# Side-chain replacements in a nanobody against a TfoX/Sxy protein

The target was a bacterial TfoX/Sxy family DNA transformation protein.

Target sequence: MKQSELTQFRNIGKTVAKRLASINIKTFDDLAKVGSATAYQMLSADTGQRLPVCYYLYSLEGALQDRHWDDFSEEEKYQLRVAAGVVS

Starting nanobody, numbered sequentially rather than by an antibody scheme: EVQLVESGGRLVRTGGSLRLSCAASGFTDDINVFGWFRQAPGKEREVVAAIILDIGSIWHADSVKGRFTISRDNAKNTVYLQMNSLKPEDTAVYYCAAIRYSASRRRNTEYWGQGTQVTVSS

Here is the predicted structure of the unmutated complex.
Amino acid sequence: MKQSELTQFRNIGKTVAKRLASINIKTFDDLAKVGSATAYQMLSADTGQRLPVCYYLYSLEGALQDRHWDDFSEEEKYQLRVAAGVVS
Amino acid sequence: EVQLVESGGRLVRTGGSLRLSCAASGFTDDINVFGWFRQAPGKEREVVAAIILDIGSIWHADSVKGRFTISRDNAKNTVYLQMNSLKPEDTAVYYCAAIRYSASRRRNTEYWGQGTQVTVSS
């Protein structure tokens, strides 16, 4: 195991970092440029199914903002789901 | 302000080919990602392909890998999606998107085109 740069950020563990690396998102700047909503959609498309929003969508945005994934308000969570195309 | 205009969507037969274009205009400085998305009736919008300009990375969803190719003409600020071996499952409205990232603000802004309809008949 080499800890990826992304595992140094809040909310991102080894599993998520590995999946991001498989789509060439390896650094904080890579993630920031792609954005949480688009990164979530890229990961979901590769699995062929909707990924859990807590472990992926909110966690990625939280890493970008240095916030725990559960610290987002319900309105913020809704706006993230809209951006990611996973309404309701 | 960035404006994106998609073109090229039409009806094609199964096994056919089609090339979509996305012309970007306005202030395109700091655009770091271009992507193609699609939305079929009754389905969620999904990303199909993306270019991450800074690192030169190109990504295609597994469902289109080997059939679709995203590319870019930097001189014309135009992004393309070459679609080969089309299947009825590829029928959707295809959207071009651009993502501007501000390193100083650590925020991105997404810009979207109006969409272009692709219909693949059996």

All structures and binding outcomes described here were predicted by computation, and none was measured.

## 1. Positions 33 and 99

Changing V to A at position 33 in CDR1 and I to L at position 99 in CDR3 reduced predicted binding. The original side chains had rested against target V34 and T38, respectively. The variant could not be placed reliably, so the cause was unclear, and the starting design remained the reference, the best design so far.

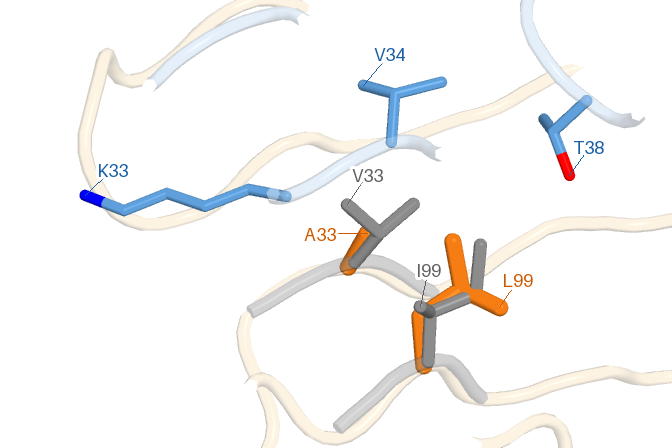
Replacements V33A and I99L near target K33, V34 and T38, with old side chains gray, new ones orange and target residues blue. In every panel, a dashed line is a polar contact in that particular model; some don't hold up in repeat predictions, and the text doesn't count them.

## 2. Positions 55 and 57

In CDR2, I to L at position 55 with S to G at position 57 was predicted to be neutral. Binder L55 lay against target D30, which isoleucine had only grazed, while glycine gave up the serine's hydrogen bond to target N24. That bond may have mattered little, or the effects may have cancelled. Neither replacement was kept.

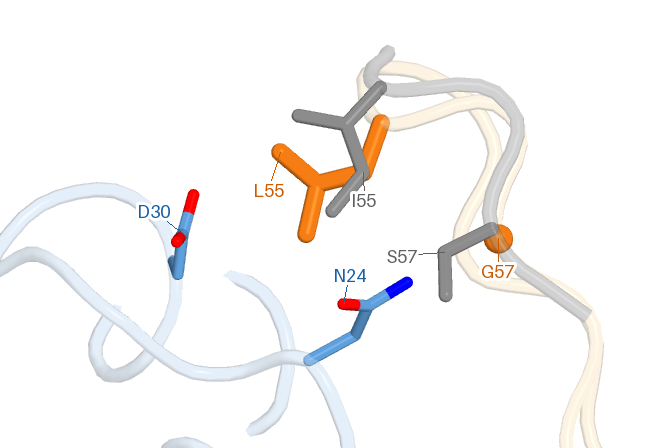
Replacements I55L and S57G near target N24 and D30.

## 3. Positions 33 and 99

A variant with V to L at position 33 and I to R at position 99 ranked worse and was dropped. It had no dependable pose. The small nonpolar surfaces of target V34 and T38 may have suited extra bulk or charge poorly, but neither replacement was tested alone.

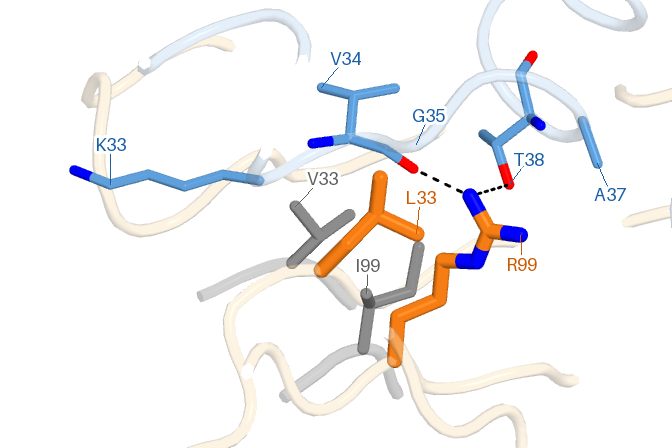
Replacements V33L and I99R near target V34, G35, A37 and T38.

## 4. Position 57

The replacement of S to L at position 57 was predicted to be harmful and was discarded. Leucine lacked the hydroxyl that had bonded to target N24, and the binding mode became uncertain. Since glycine was tolerated in step 2, added bulk seemed a likelier cause than the missing bond.

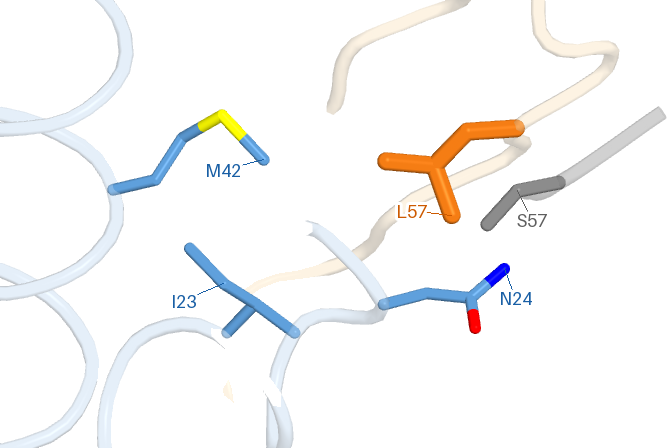
Replacement S57L near target I23, N24 and M42.

## 5. Positions 59 and 99

With W to Y at position 59 in CDR2 and I to L at position 99, the nanobody was predicted to bind worse. Binder W59 had covered target I23, M42, A45 and D46, hydrogen-bonding to the last, while binder I99 had met target T38. No reliable structure showed which change mattered, and the reference stood.

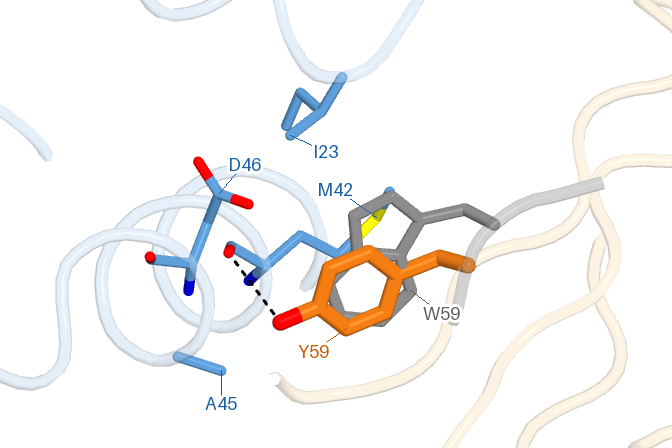
Replacement W59Y near target I23, M42, A45 and D46.

## 6. Position 54

Predicted binding was reduced by D to A at position 54 in CDR2. The aspartate had formed a salt bridge with target K33, which a methyl group could not supply. That loss plausibly explained the result, although the variant's placement was uncertain. Aspartate was retained.

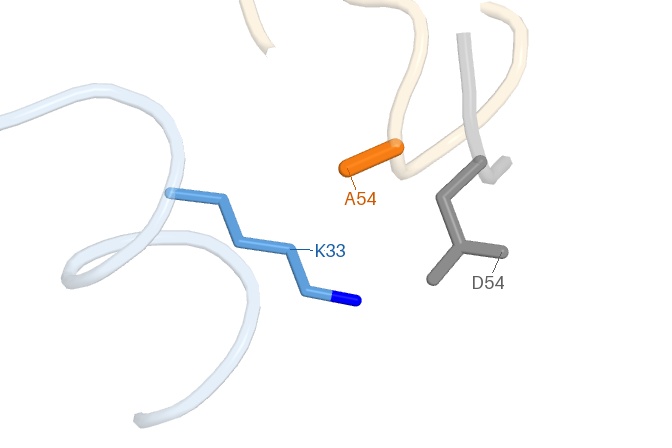
Replacement D54A near target K33.

## 7. Positions 54 and 106

Combining D to Y at position 54 with R to V at position 106 in CDR3 was predicted to be deleterious. Binder R106 had only brushed target F28, so losing the charge opposite target K33 was the simpler explanation. No trustworthy pose confirmed this, and both replacements were dropped.

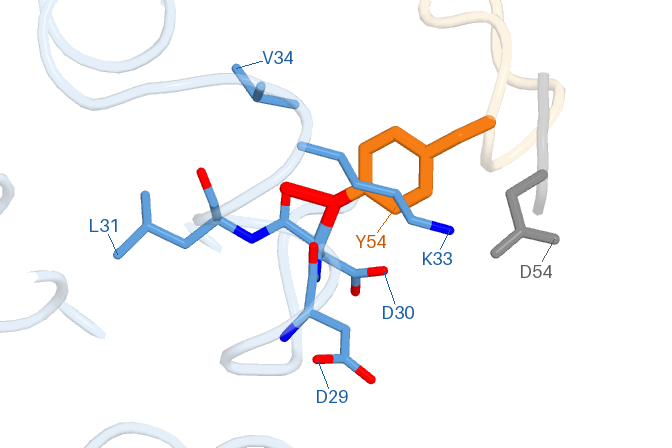
Replacement D54Y near target D29, D30, L31, K33 and V34.

## 8. Position 32

Changing N to Y at position 32 in CDR1 improved predicted binding, and this variant became the reference. Both side chains lay against target K33, so the contacts alone did not explain the gain. An aromatic ring may have offered a broader surface to the lysine's hydrocarbon stem.

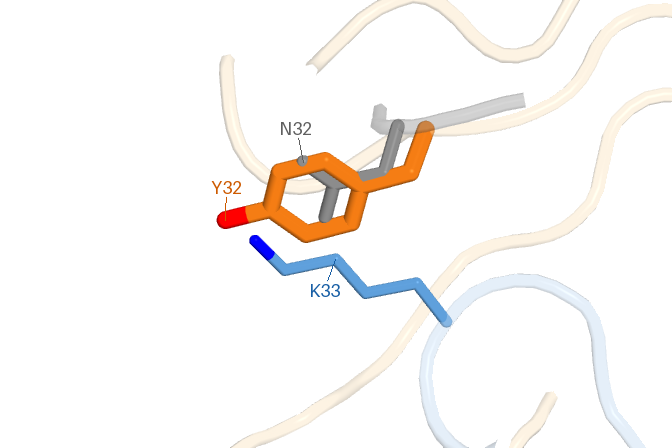
Replacement N32Y near target K33.

## 9. Positions 33 and 108

The pairing of V to D at position 33 and N to F at position 108 in CDR3 ranked far worse and was set aside. It gave no credible pose. Aspartate would have put a charge against nonpolar target V34, and phenylalanine's ring could not reproduce the hydrogen bond to the backbone of target A32. Either could have been responsible.

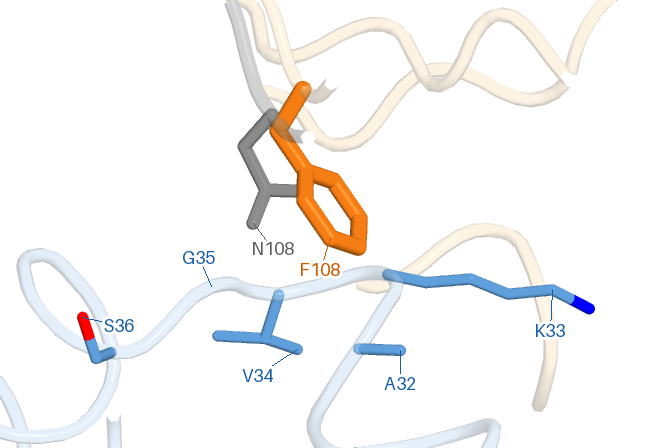
Replacement N108F, overlaid on the earlier design's pose, near target A32 through S36.

## 10. Positions 32 and 110

Predicted binding was greatly reduced by Y to D at position 32 with E to D at position 110 in CDR3. The variant, whose placement was unresolved, lacked the ring that had lain against target K33. Binder E110 had only skimmed target A37, T38 and A83, making position 32 the stronger suspect. The reference was unchanged.

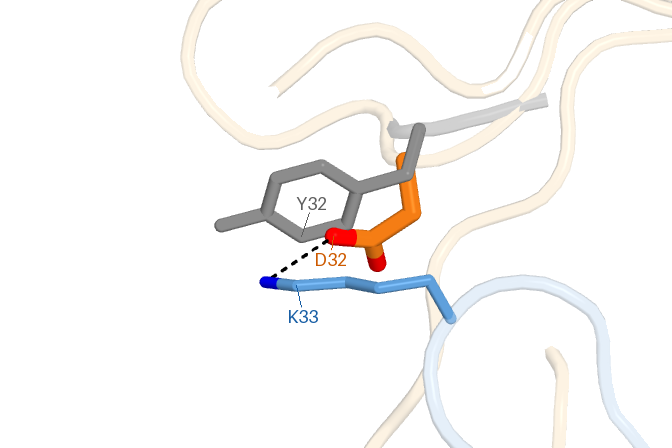
Replacement Y32D near target K33.

## 11. Position 59

On its own, W to R at position 59 was predicted to be very harmful and was not kept. No reliable complex emerged. A charged side chain was probably a poor substitute for the indole over hydrophobic target I23 and M42, even with acidic target D46 nearby.

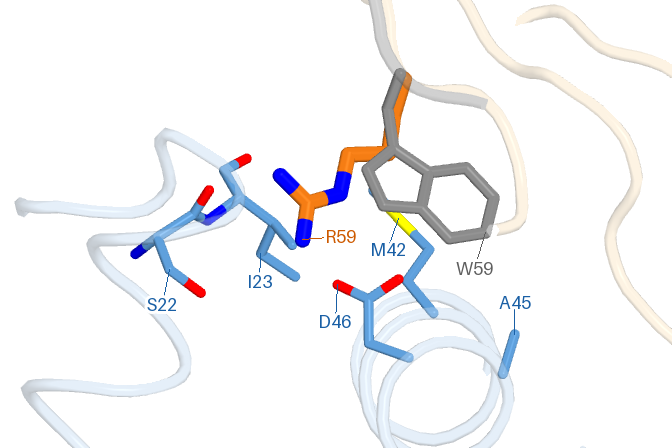
Replacement W59R, overlaid on the earlier design's pose, near target I23, M42, A45 and D46.

## 12. Positions 52 and 59

A CDR2 variant with I to L at position 52 and W to V at position 59 ranked better and became the reference. Binder residue 52 switched from target V34 to M42. Valine kept contact with target I23 and M42 but gave up A45 and D46, including the hydrogen bond.

Binder V47 and A61 now reached target A45, binder V33 met target M42, and binder D62 no longer sat near the like charge of target D46. Binder F37 lost its contact with target Q41, and binder S57 its bond to target N24. The smaller residue 59 may have let the surfaces settle differently, but the step did not isolate it.

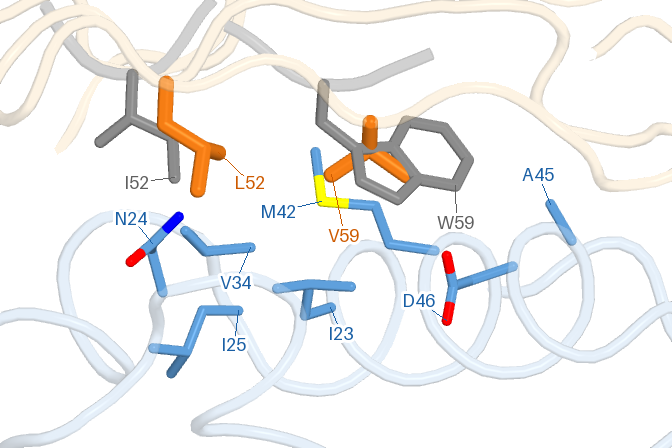
Replacements I52L and W59V near target I23, V34, M42, A45 and D46.

## 13. Positions 55 and 59

Together, I to Q at position 55 and V to L at position 59 were predicted to be beneficial, and both were carried forward. Where isoleucine had leaned on target N24 and D30, glutamine hydrogen-bonded to the N24 backbone. Leucine held target I23 and M42 and extended to D46. Binder L52 gained target N24, while binder V33 lost target M42. The polar partner, the longer reach or both may have helped.

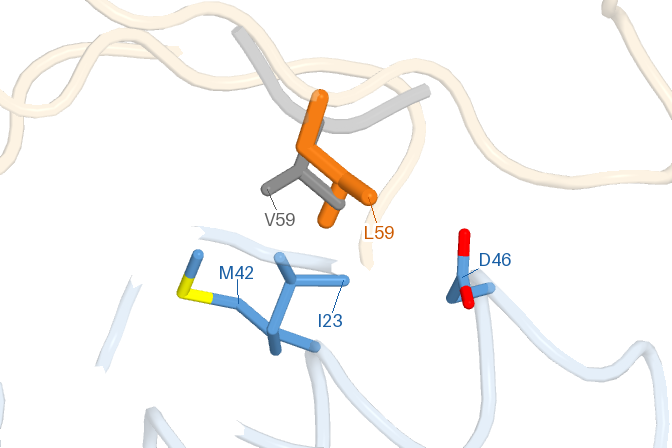
Replacement V59L near target I23, M42 and D46.

## 14. Position 59

After L to W at position 59, the nanobody was predicted to bind worse, so leucine stayed. Tryptophan regained target A45 and the hydrogen bond to target D46, but binder D62 again approached that acidic residue. Binder V47 lost target A45, and binder L52 moved from target N24 and M42 to V34. The large ring apparently cost its neighbors more than it contributed.

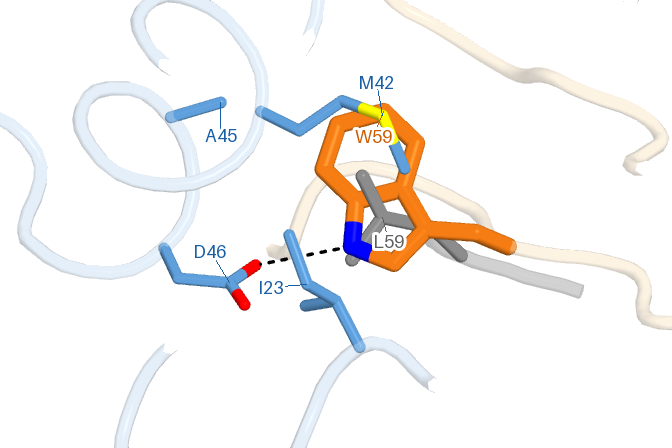
Replacement L59W near target I23, M42, A45 and D46.

## 15. Position 32

Tested alone, Y to D at position 32 ranked far worse, and tyrosine was retained. Although aspartate might have been expected to attract target K33, the variant had no dependable pose. This position seemed to need packing against the lysine more than an opposite charge.

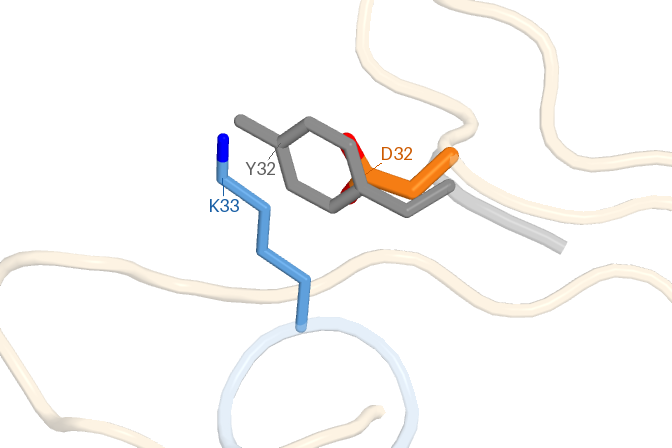
Replacement Y32D, overlaid on the earlier design's pose, near target K33.

## 16. Position 101

Trimming Y to A at position 101 in CDR3 reduced predicted binding and was not adopted. Alanine still touched target K33 but no longer reached target A32. A new hydrogen bond from binder N108 to the backbone of target V34 apparently did not compensate for the ring.

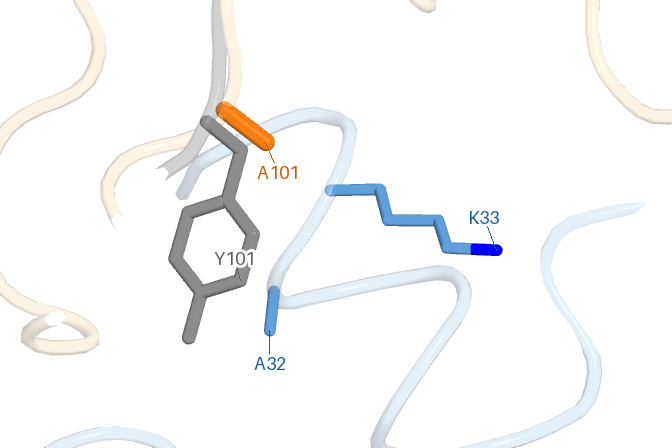
Replacement Y101A near target A32 and K33.

## 17. Position 110

With E to Q at position 110, the design was predicted to bind better and became the reference. Glutamate had hardly engaged the target, whereas glutamine rested on target A83 and hydrogen-bonded to its backbone. The likely reason was that an amide can donate a hydrogen bond and a carboxylate cannot. Binder V33, F37 and R45 gained target T38, Q41 and G85, respectively, while binder L59 lost target I23.

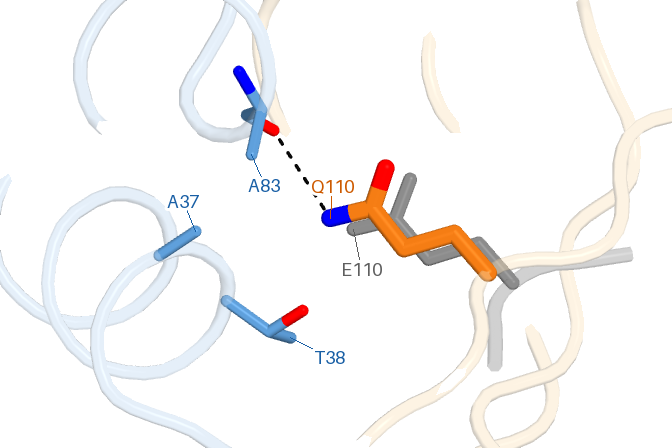
Replacement E110Q near target A37, T38 and A83.

## What the target favored

The best design carried Y32, L52, Q55, L59 and Q110. It ranked far better than the start, and its interface was predicted with confidence.

Final sequence: EVQLVESGGRLVRTGGSLRLSCAASGFTDDIYVFGWFRQAPGKEREVVAAILLDQGSILHADSVKGRFTISRDNAKNTVYLQMNSLKPEDTAVYYCAAIRYSASRRRNTQYWGQGTQVTVSS

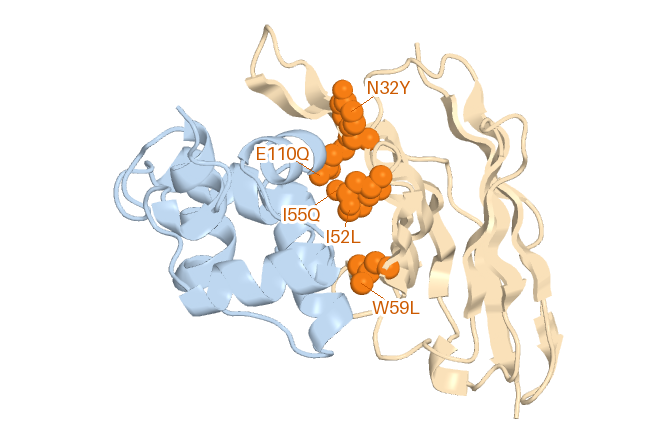
The final complex, with the target pale blue, the binder pale orange and side chains that differ from the start as orange spheres.

The predictions favored surrounding target K33 with aromatic rings at binder positions 32 and 101 and an aspartate at 54. Around target M42, they favored medium-sized aliphatic residues at binder positions 52 and 59. Amides at binder positions 55, 108 and 110 bonded to the target backbone, although only 110 was tested alone. Binder V33 and I99, facing target V34 and T38, were best left unchanged, on the evidence of paired replacements only.

In the binder, the predictions argued against aspartate at 32, leucine at 57, arginine or tryptophan at 59, and removing the charge at 54 or the ring at 101.